The target is a MarR family protein from Hyphomicrobiales: MRLLHFMLKTDAWRDLSANARAGYIEIASRYSGRNNGSISYSVREMAEALHVSKQTAMRLLAELQEHGFIVQTKKGAFSVKTERHASEWRLTEYPCDKTGALASKDFTRW

The starting binder is a nanobody: EVQLVESGGGLVQAGGSLGLSCSASGLDSPYYRFGWYRQAPGKQREFVARIGLNGNPNYADTVKGRFTISRDNAKNTVYLQMNSLKPEDTAVYYCSSKRLLEPPYWGQGTLVTVSS

Structure prediction before any mutation:
Amino acid sequence: MRLLHFMLKTDAWRDLSANARAGYIEIASRYSGRNNGSISYSVREMAEALHVSKQTAMRLLAELQEHGFIVQTKKGAFSVKTERHASEWRLTEYPCDKTGALASKDFTRW
Amino acid sequence: EVQLVESGGGLVQAGGSLGLSCSASGLDSPYYRFGWYRQAPGKQREFVARIGLNGNPNYADTVKGRFTISRDNAKNTVYLQMNSLKPEDTAVYYCSSKRLLEPPYWGQGTLVTVSS
Repeated sequence: MRLLHFMLKTDAWRDLSANARAGYIEIASRYSGRNNGSISYSVREMAEALHVSKQTAMRLLAELQEHGFIVQTKKGAFSVKTERHASEWRLTEYPCDKTGALASKDFTRW
Repeated sequence: EVQLVESGGGLVQAGGSLGLSCSASGLDSPYYRFGWYRQAPGKQREFVARIGLNGNPNYADTVKGRFTISRDNAKNTVYLQMNSLKPEDTAVYYCSSKRLLEPPYWGQGTLVTVSS
């Protein structure tokens, strides 16, 4: 996994909490080069990986979205047992593999 | 809707100090950045300082070392401490708030006059 030096120098990245930076790394570690826009990562997985509560993990995912690093492309389901699935994400630093859209890099307009 | 009200403007002698505050209301989330901009007569509005969601500041080169931005999230208030003031700092100072991918909100401004 590579982190873009350009991204790390942005005001948006520098304003992330330490746990939010770790949370980005968790999600980005699942990027295969071909799955951007369909990267699965749940609140529960974030809570477990970072040793924080689910409430904190939800806040960290919101923080990453509000700083422009990730976009939810599929909302997770929790009230339908047979259709339970994790949220899916697009990293804004890369093009979307699902739609072919260019990298939006929303963090540069933060 | 977000409303911003600046206060603390006034007349001050060169070399003096002045503190501005900005009270924000109508915030629907904790995800608003805040900034200060200023506009001198006959000039375009220019960036002065900005503070992020987690308190990281950024400053225009012309004010670095003299001005300090801060925020109190419990009071939804943003401050600009201005030290070593110069006549060139004379302007109307505007508070701004912004959420990702949305247009900024602006206050009505507070006048700062620095006499020589």

The site is largely helical and acidic. The target presents D11 and D15 on one stretch, E63, E66 and H67 on another, and D106 and the loop residue W110 at its C-terminal end. The nanobody meets D11 and D15 with CDR2, while CDR1 and CDR3 both reach E66 and W110. Numbering is sequential along each chain, with no antibody scheme applied. All structures and binding effects here are computed, not measured.

## Trial 1: L53H

L53, in CDR2, rests against target H67 and W110, and its backbone hydrogen-bonds to target D15. Replacing it with histidine leaves predicted affinity about the same, so leucine stays. The histidine keeps those contacts, reaches target E66 and hydrogen-bonds to W110. Perhaps the cost of burying a polar ring cancels that gain.

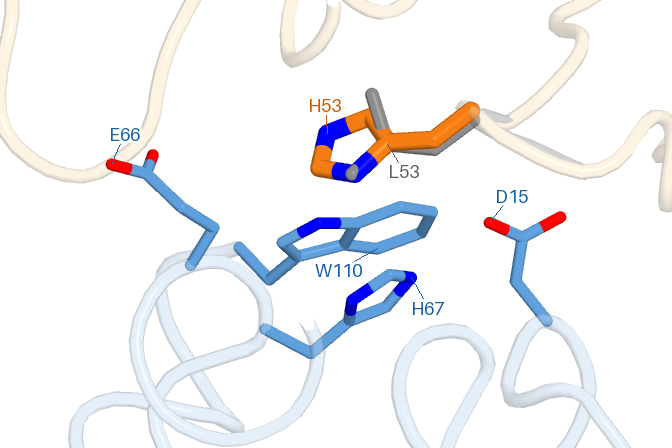
L53H beside target D15, E66, H67 and W110, with the old side chain gray, the new one orange and target residues blue. These views use one predicted model apiece and draw its polar contacts as dashes; the text goes by what most predictions agree on, which may be fewer bonds.

## Trial 2: N54D and R99Q

N54 in CDR2 hydrogen-bonds to target D15 and E63, and R99 in CDR3 forms a salt bridge with target E66. Together the replacements are predicted to weaken binding greatly and are dropped. No reliable model of the complex emerges. Adding a negative charge and removing a positive one plausibly suits this acidic site poorly, though the two effects cannot be separated.

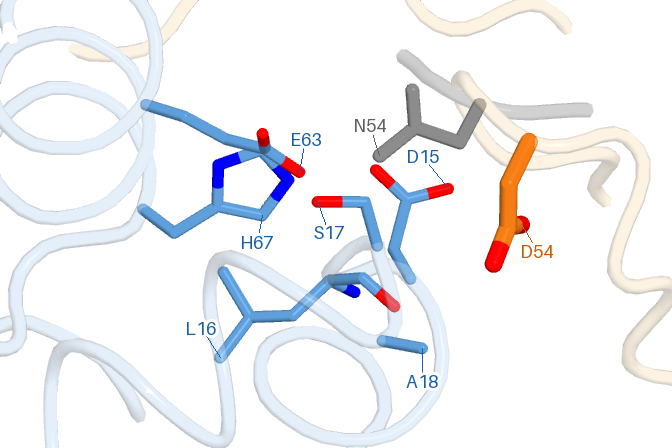
N54D near target D15, L16, S17, E63 and H67.

## Trial 3: Y31F and L100Y

Y31 in CDR1 leans on target E66, while L100 in CDR3 nestles among target E66, G68, D106 and W110. The pair scores below the best design so far and is set aside. F31 adds contact with target A62, and Y100 loses D106. Either the missing hydroxyl at 31 or the extra bulk at 100 could be responsible.

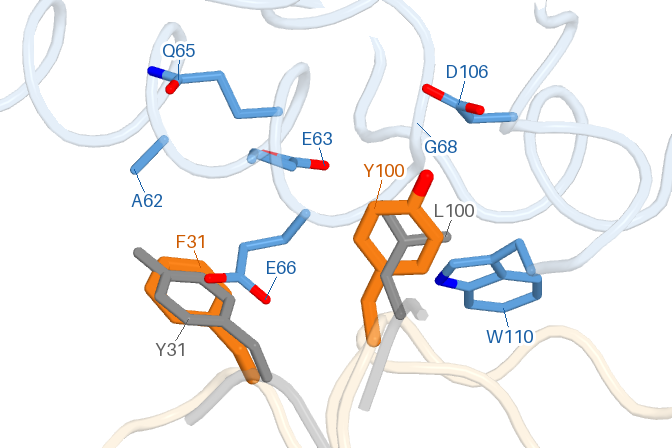
Y31F and L100Y with target A62, E66, G68, D106 and W110.

## Trial 4: L53H and L100W

Both leucines touch target W110, with L53 also against target H67 and L100 against target E66, G68 and D106. Predicted affinity decreases, and both leucines stay. W100 keeps the same neighbors, but H53 loses W110, and binder Y31 gains contacts with target R59, A62 and E63. Since L53H alone is neutral, the large indole is the likelier cause, possibly by shifting how the binder sits.

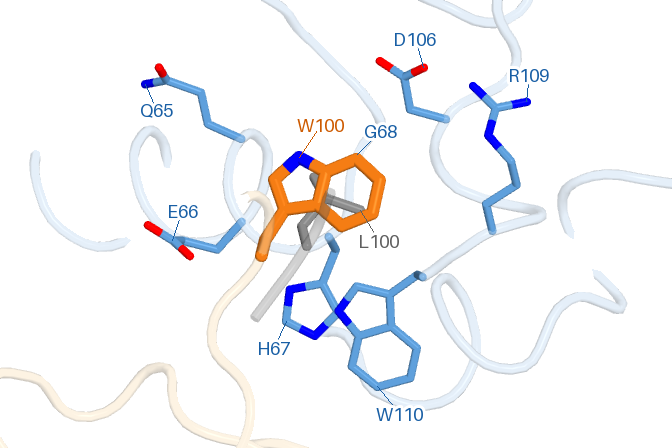
L100W among target E66, G68, D106 and W110.

## Trial 5: L100Y

Tyrosine now replaces L100 alone, in its niche among target E66, G68, D106 and W110. This is predicted to diminish binding and is not kept. The tyrosine retains those contacts and even hydrogen-bonds to D106, so the contacts do not explain the loss. Taken with the tryptophan trial, it suggests that aromatic rings fit here less well than leucine.

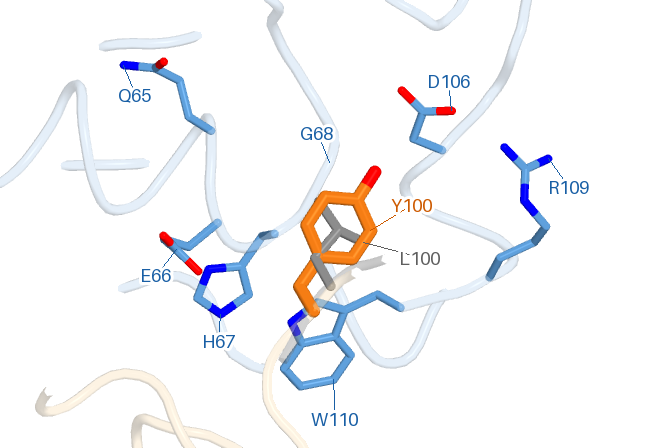
L100Y among target E66, G68, D106 and W110.

## Trial 6: L53I and L101H

L53 lies against target H67 and W110, while L101 in CDR3 only grazes target D106 and R109. The pair is predicted to strengthen binding and becomes the best design so far. I53 preserves the leucine's contacts, H101 settles against D106, and binder N58 gains contact with target D11. Histidine may suit an acidic neighbor better, or isoleucine may steady CDR2, but neither is tested alone.

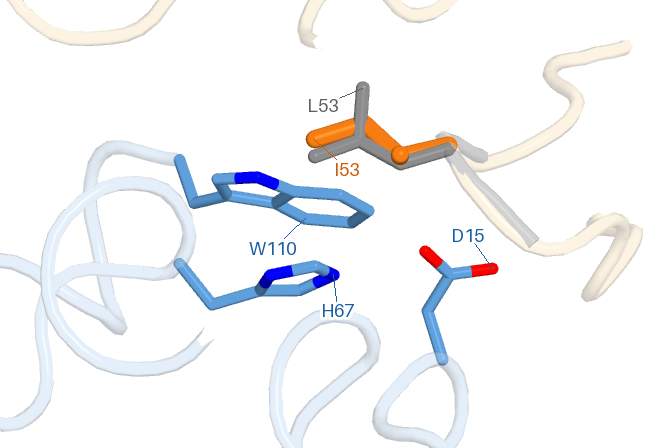
L53I beside target D15, H67 and W110.

## Trial 7: R33W and I53N

R33 in CDR1 lies along target W110 and hydrogen-bonds to its backbone, while I53 touches target H67 and W110. Predicted affinity decreases, and neither replacement is kept. W33 still touches W110, whose backbone now bonds to binder R50 instead. N53 retains only the backbone bond to target D15, so lost nonpolar contact at 53 is a plausible contributor.

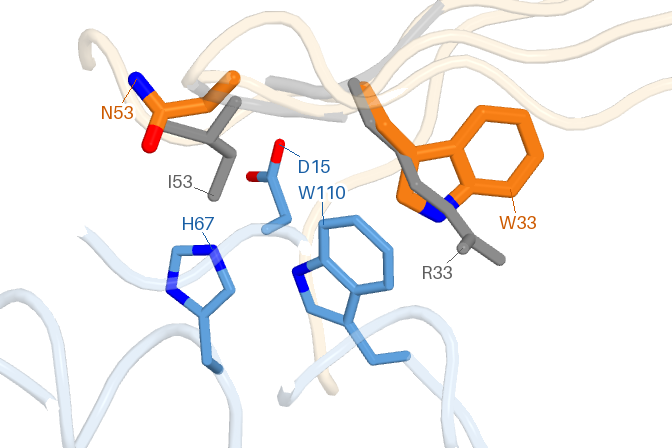
R33W and I53N with target D15, H67 and W110.

## Trial 8: N56Y

In the best design so far, N56 of CDR2 touches target R14 and D15, with a backbone hydrogen bond to D15. Tyrosine is predicted to boost binding and is carried forward. It preserves these interactions, extends to target D11 and hydrogen-bonds to R14. The ring probably helps by covering more of this helix.

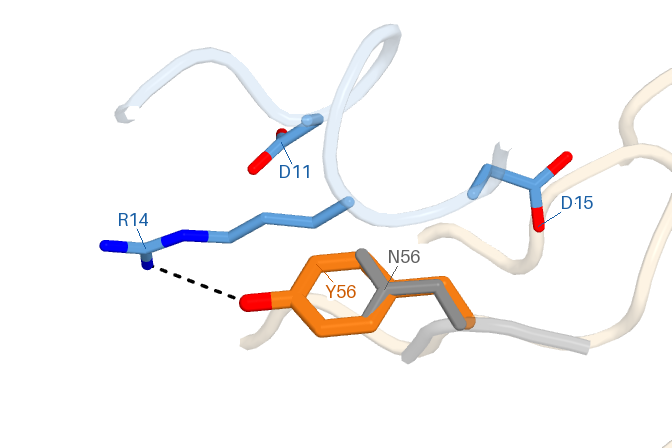
N56Y against target D11, R14 and D15.

## Trial 9: Y31R

Arginine replaces Y31, which rests on target E66. The variant scores below the best design so far, so tyrosine stays. R31 forms a salt bridge with E66, but binder L100 loses contact with target W110. The new charge pair apparently fails to repay the lost packing, perhaps because binder R99 already engages E66.

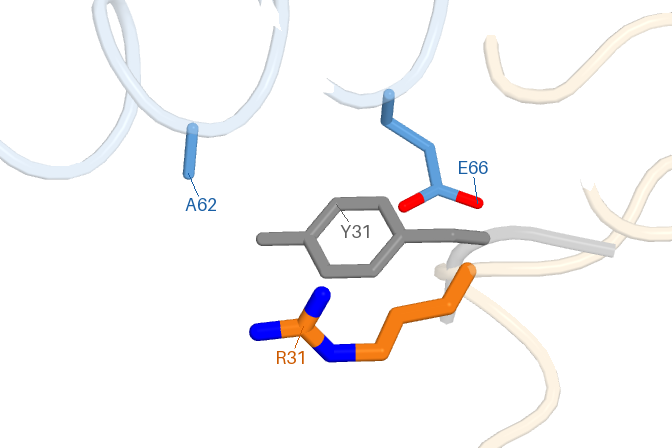
Y31R beside target A62 and E66.

## Trial 10: G52M

G52 in CDR2 makes only glancing contact with target D15 and W110. Methionine here is predicted to weaken binding sharply and is discarded. It touches target D11 and W110, but binder R50 loses its salt bridge to D11, I53 leaves target H67, and N54 loses its bond to the D15 backbone. There seems to be no room for a large side chain without unseating the loop.

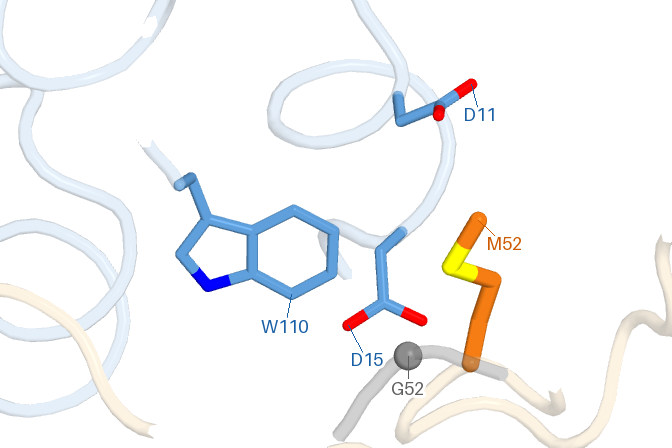
G52M among target D11, D15 and W110.

## Trial 11: P57A

P57 in CDR2 has no lasting contact with the target. With alanine, predicted affinity is essentially unchanged, and proline is retained. The alanine also stays clear of the target, and the loop does not appear to depend on proline's rigidity.

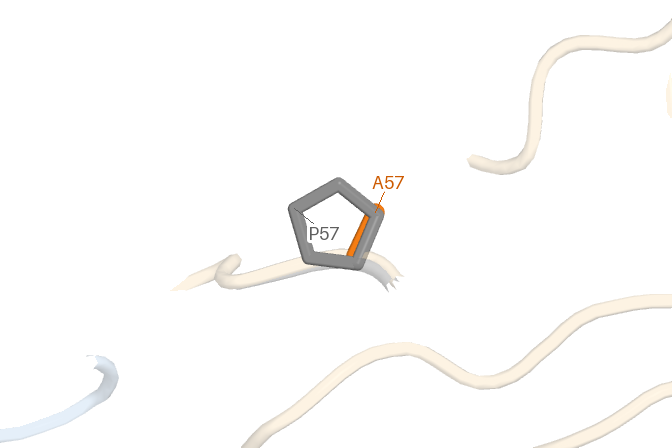
P57A, with no target residue near enough to draw.

## Trial 12: R50K

R50 in CDR2 forms a salt bridge with target D11. Lysine scores level with the best design so far, so arginine remains. The lysine makes the same bridge, which suggests that either positive side chain serves in this setting.

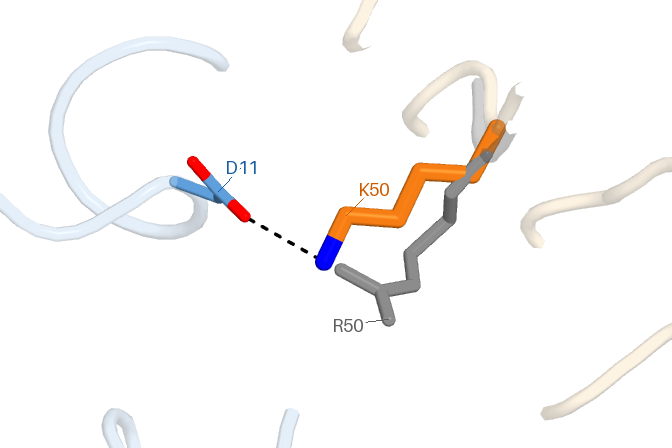
R50K beside target D11.

## Trial 13: N58L and R99F

N58 in CDR2 hydrogen-bonds to target D11, and R99 pairs with target E66. Predicted affinity decreases steeply, and the pair is rejected. L58 merely brushes D11, F99 touches E66 without a charge to match it, and binder L100 comes away from target D106 and W110. Hydrophobic groups now face acidic ones, and the disturbance to CDR3 probably adds to the cost.

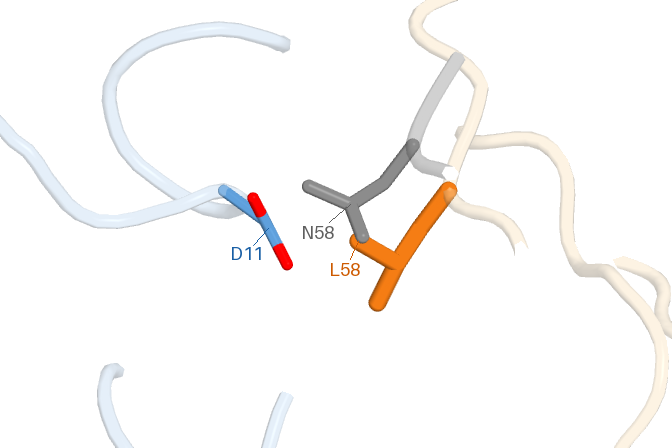
N58L beside target D11.

## Trial 14: R50Y and R99V

These arginines form salt bridges, R50 with target D11 and R99 with target E66. Replacing both is predicted to diminish binding greatly, so both stay. Y50 still touches and hydrogen-bonds to D11, whereas V99 makes no persistent contact. Removing positive charge from an interface with so many acidic residues is the likely problem, though each position's share is unknown.

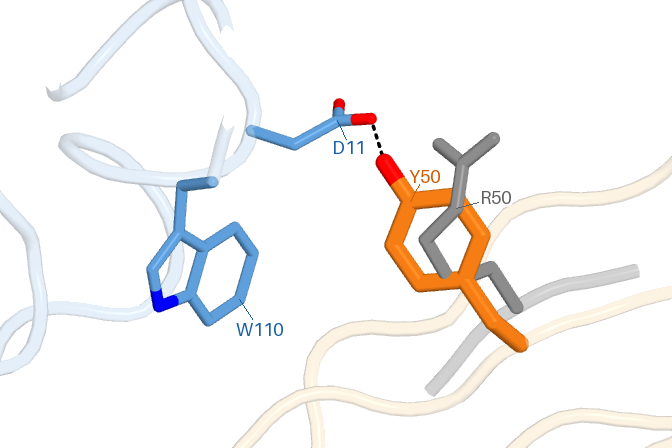
R50Y with target D11 and W110.

## Trial 15: N58A

Alanine replaces N58, a hydrogen-bond partner of target D11. Predicted binding holds about steady, and the replacement is not adopted. A58 scarcely reaches D11, so that bond seems to be worth little. This points toward R99F as the main cost in trial 13, although leucine at 58 could carry its own penalty.

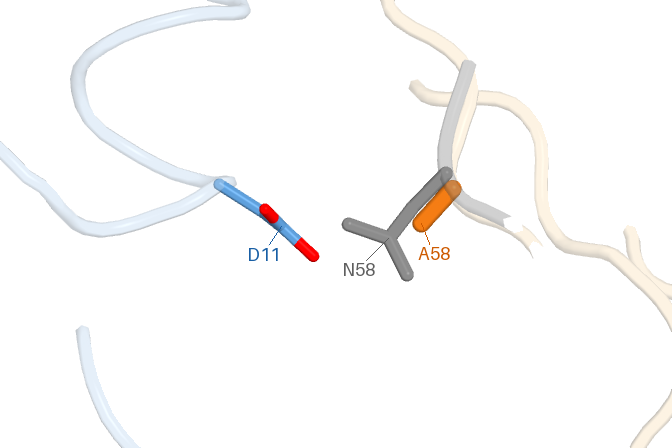
N58A beside target D11.

## Trial 16: G55S and Y56F

Both CDR2 residues bond to target D15 through their backbones, and Y56 also contacts target D11 and hydrogen-bonds to target R14. The pair scores about the same as the best design so far, which stands. The backbone bonds survive, and F56 still covers R14 and D15, though the R14 hydrogen bond and D11 contact are gone. The ring thus seems to matter more than its hydroxyl, unless serine compensates.

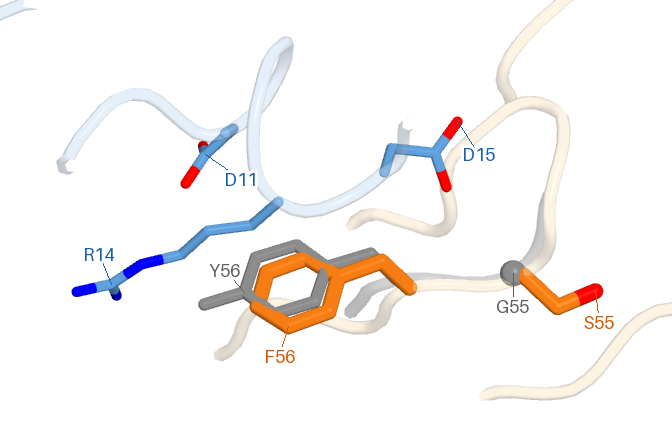
G55S and Y56F with target D11, R14 and D15.

## Trial 17: R33V and N58S

R33 touches target W110 and bonds to its backbone, while N58 bonds to target D11. Predicted affinity increases, and both replacements are carried forward. V33 stays against W110, and S58 keeps a hydrogen bond to D11. Binder R50 gives up its D11 salt bridge to lie against W110 and bond to its backbone. The smaller valine may make room for this arrangement, but R50 gains the same contacts in trial 7, so they cannot be the whole explanation, and serine may contribute.

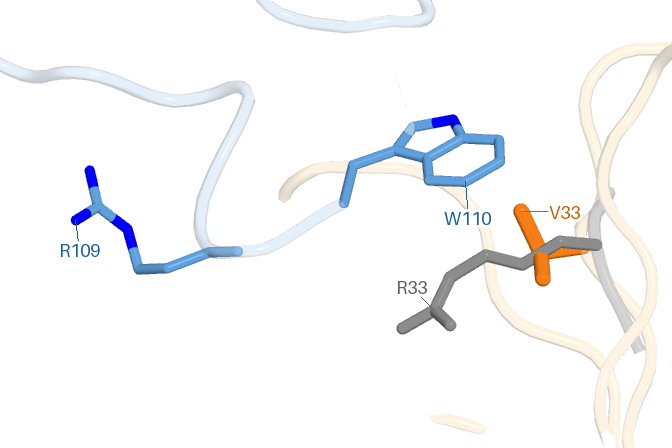
R33V near target R109 and W110.

## Trial 18: I53L and R99D

I53 sits against target H67 and W110, and R99 bridges to target E66. The variant scores far below the best design so far and is dropped. L53 makes the same contacts as isoleucine, but D99 disengages from the target and binder H101 loses target D106. Since leucine is tolerated in the starting design, repulsion between D99 and E66 is the likelier cause.

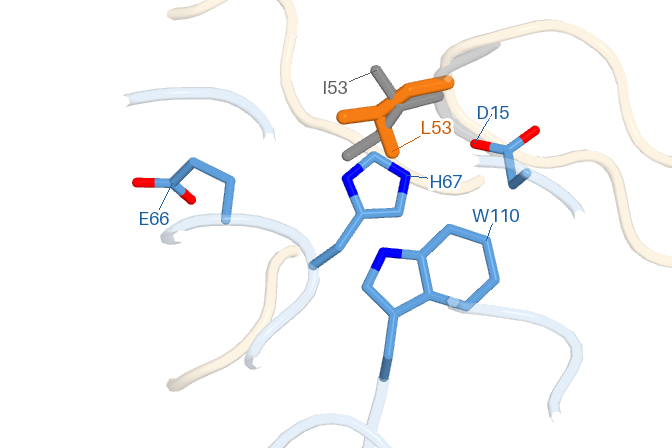
I53L beside target D15, E66, H67 and W110.

## Trial 19: R50H and G52L

R50 now rests on target W110 and bonds to its backbone, while G52 lightly touches target D15 and W110. The replacements are predicted to weaken binding severely and are not kept. The modelled complex is too uncertain for its contacts to be read. Crowding at 52 would agree with the methionine result, though losing the arginine may also matter.

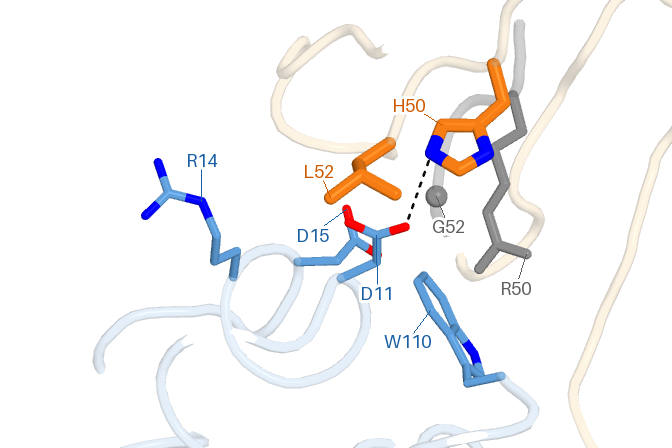
R50H and G52L with target D11, R14, D15 and W110.

## The final design

The best design overall comes from trial 17 and carries R33V, L53I, N56Y, N58S and L101H. It scores far above the starting design, and its interface is predicted with confidence.

Its sequence is: EVQLVESGGGLVQAGGSLGLSCSASGLDSPYYVFGWYRQAPGKQREFVARIGINGYPSYADTVKGRFTISRDNAKNTVYLQMNSLKPEDTAVYYCSSKRLHEPPYWGQGTLVTVSS

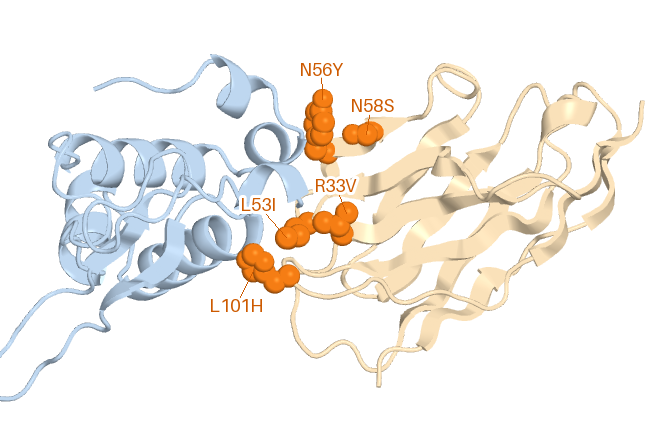
The whole final complex, with the target pale blue, the binder pale orange and side chains that differ from the start as orange spheres.

## What this target wants

The predictions favor a CDR2 whose backbone, from 53 to 56, hydrogen-bonds to target D15, with N54 also reaching target E63. They favor glycine at binder position 52, an aliphatic side chain at 53 against target H67 and W110, and an aromatic ring at 56 over target R14 and D15. Histidine is also tolerated at 53, as is alanine at 57 or 58.

Target W110 is best surrounded by binder V33, R50, I53 and L100, with H101 nearby on target D106. At target E66, the preferred partners are binder Y31 and a positive R99. Every variant lacking that arginine scores far lower, although each also carries a second replacement.

The predictions argue against bulk at binder position 52, large aromatics at 100, arginine at 31 and new acidic residues facing this acidic site. An added hydrogen bond or salt bridge is not enough to raise predicted affinity, and the favored changes all keep the binder seated on target D15, H67 and W110.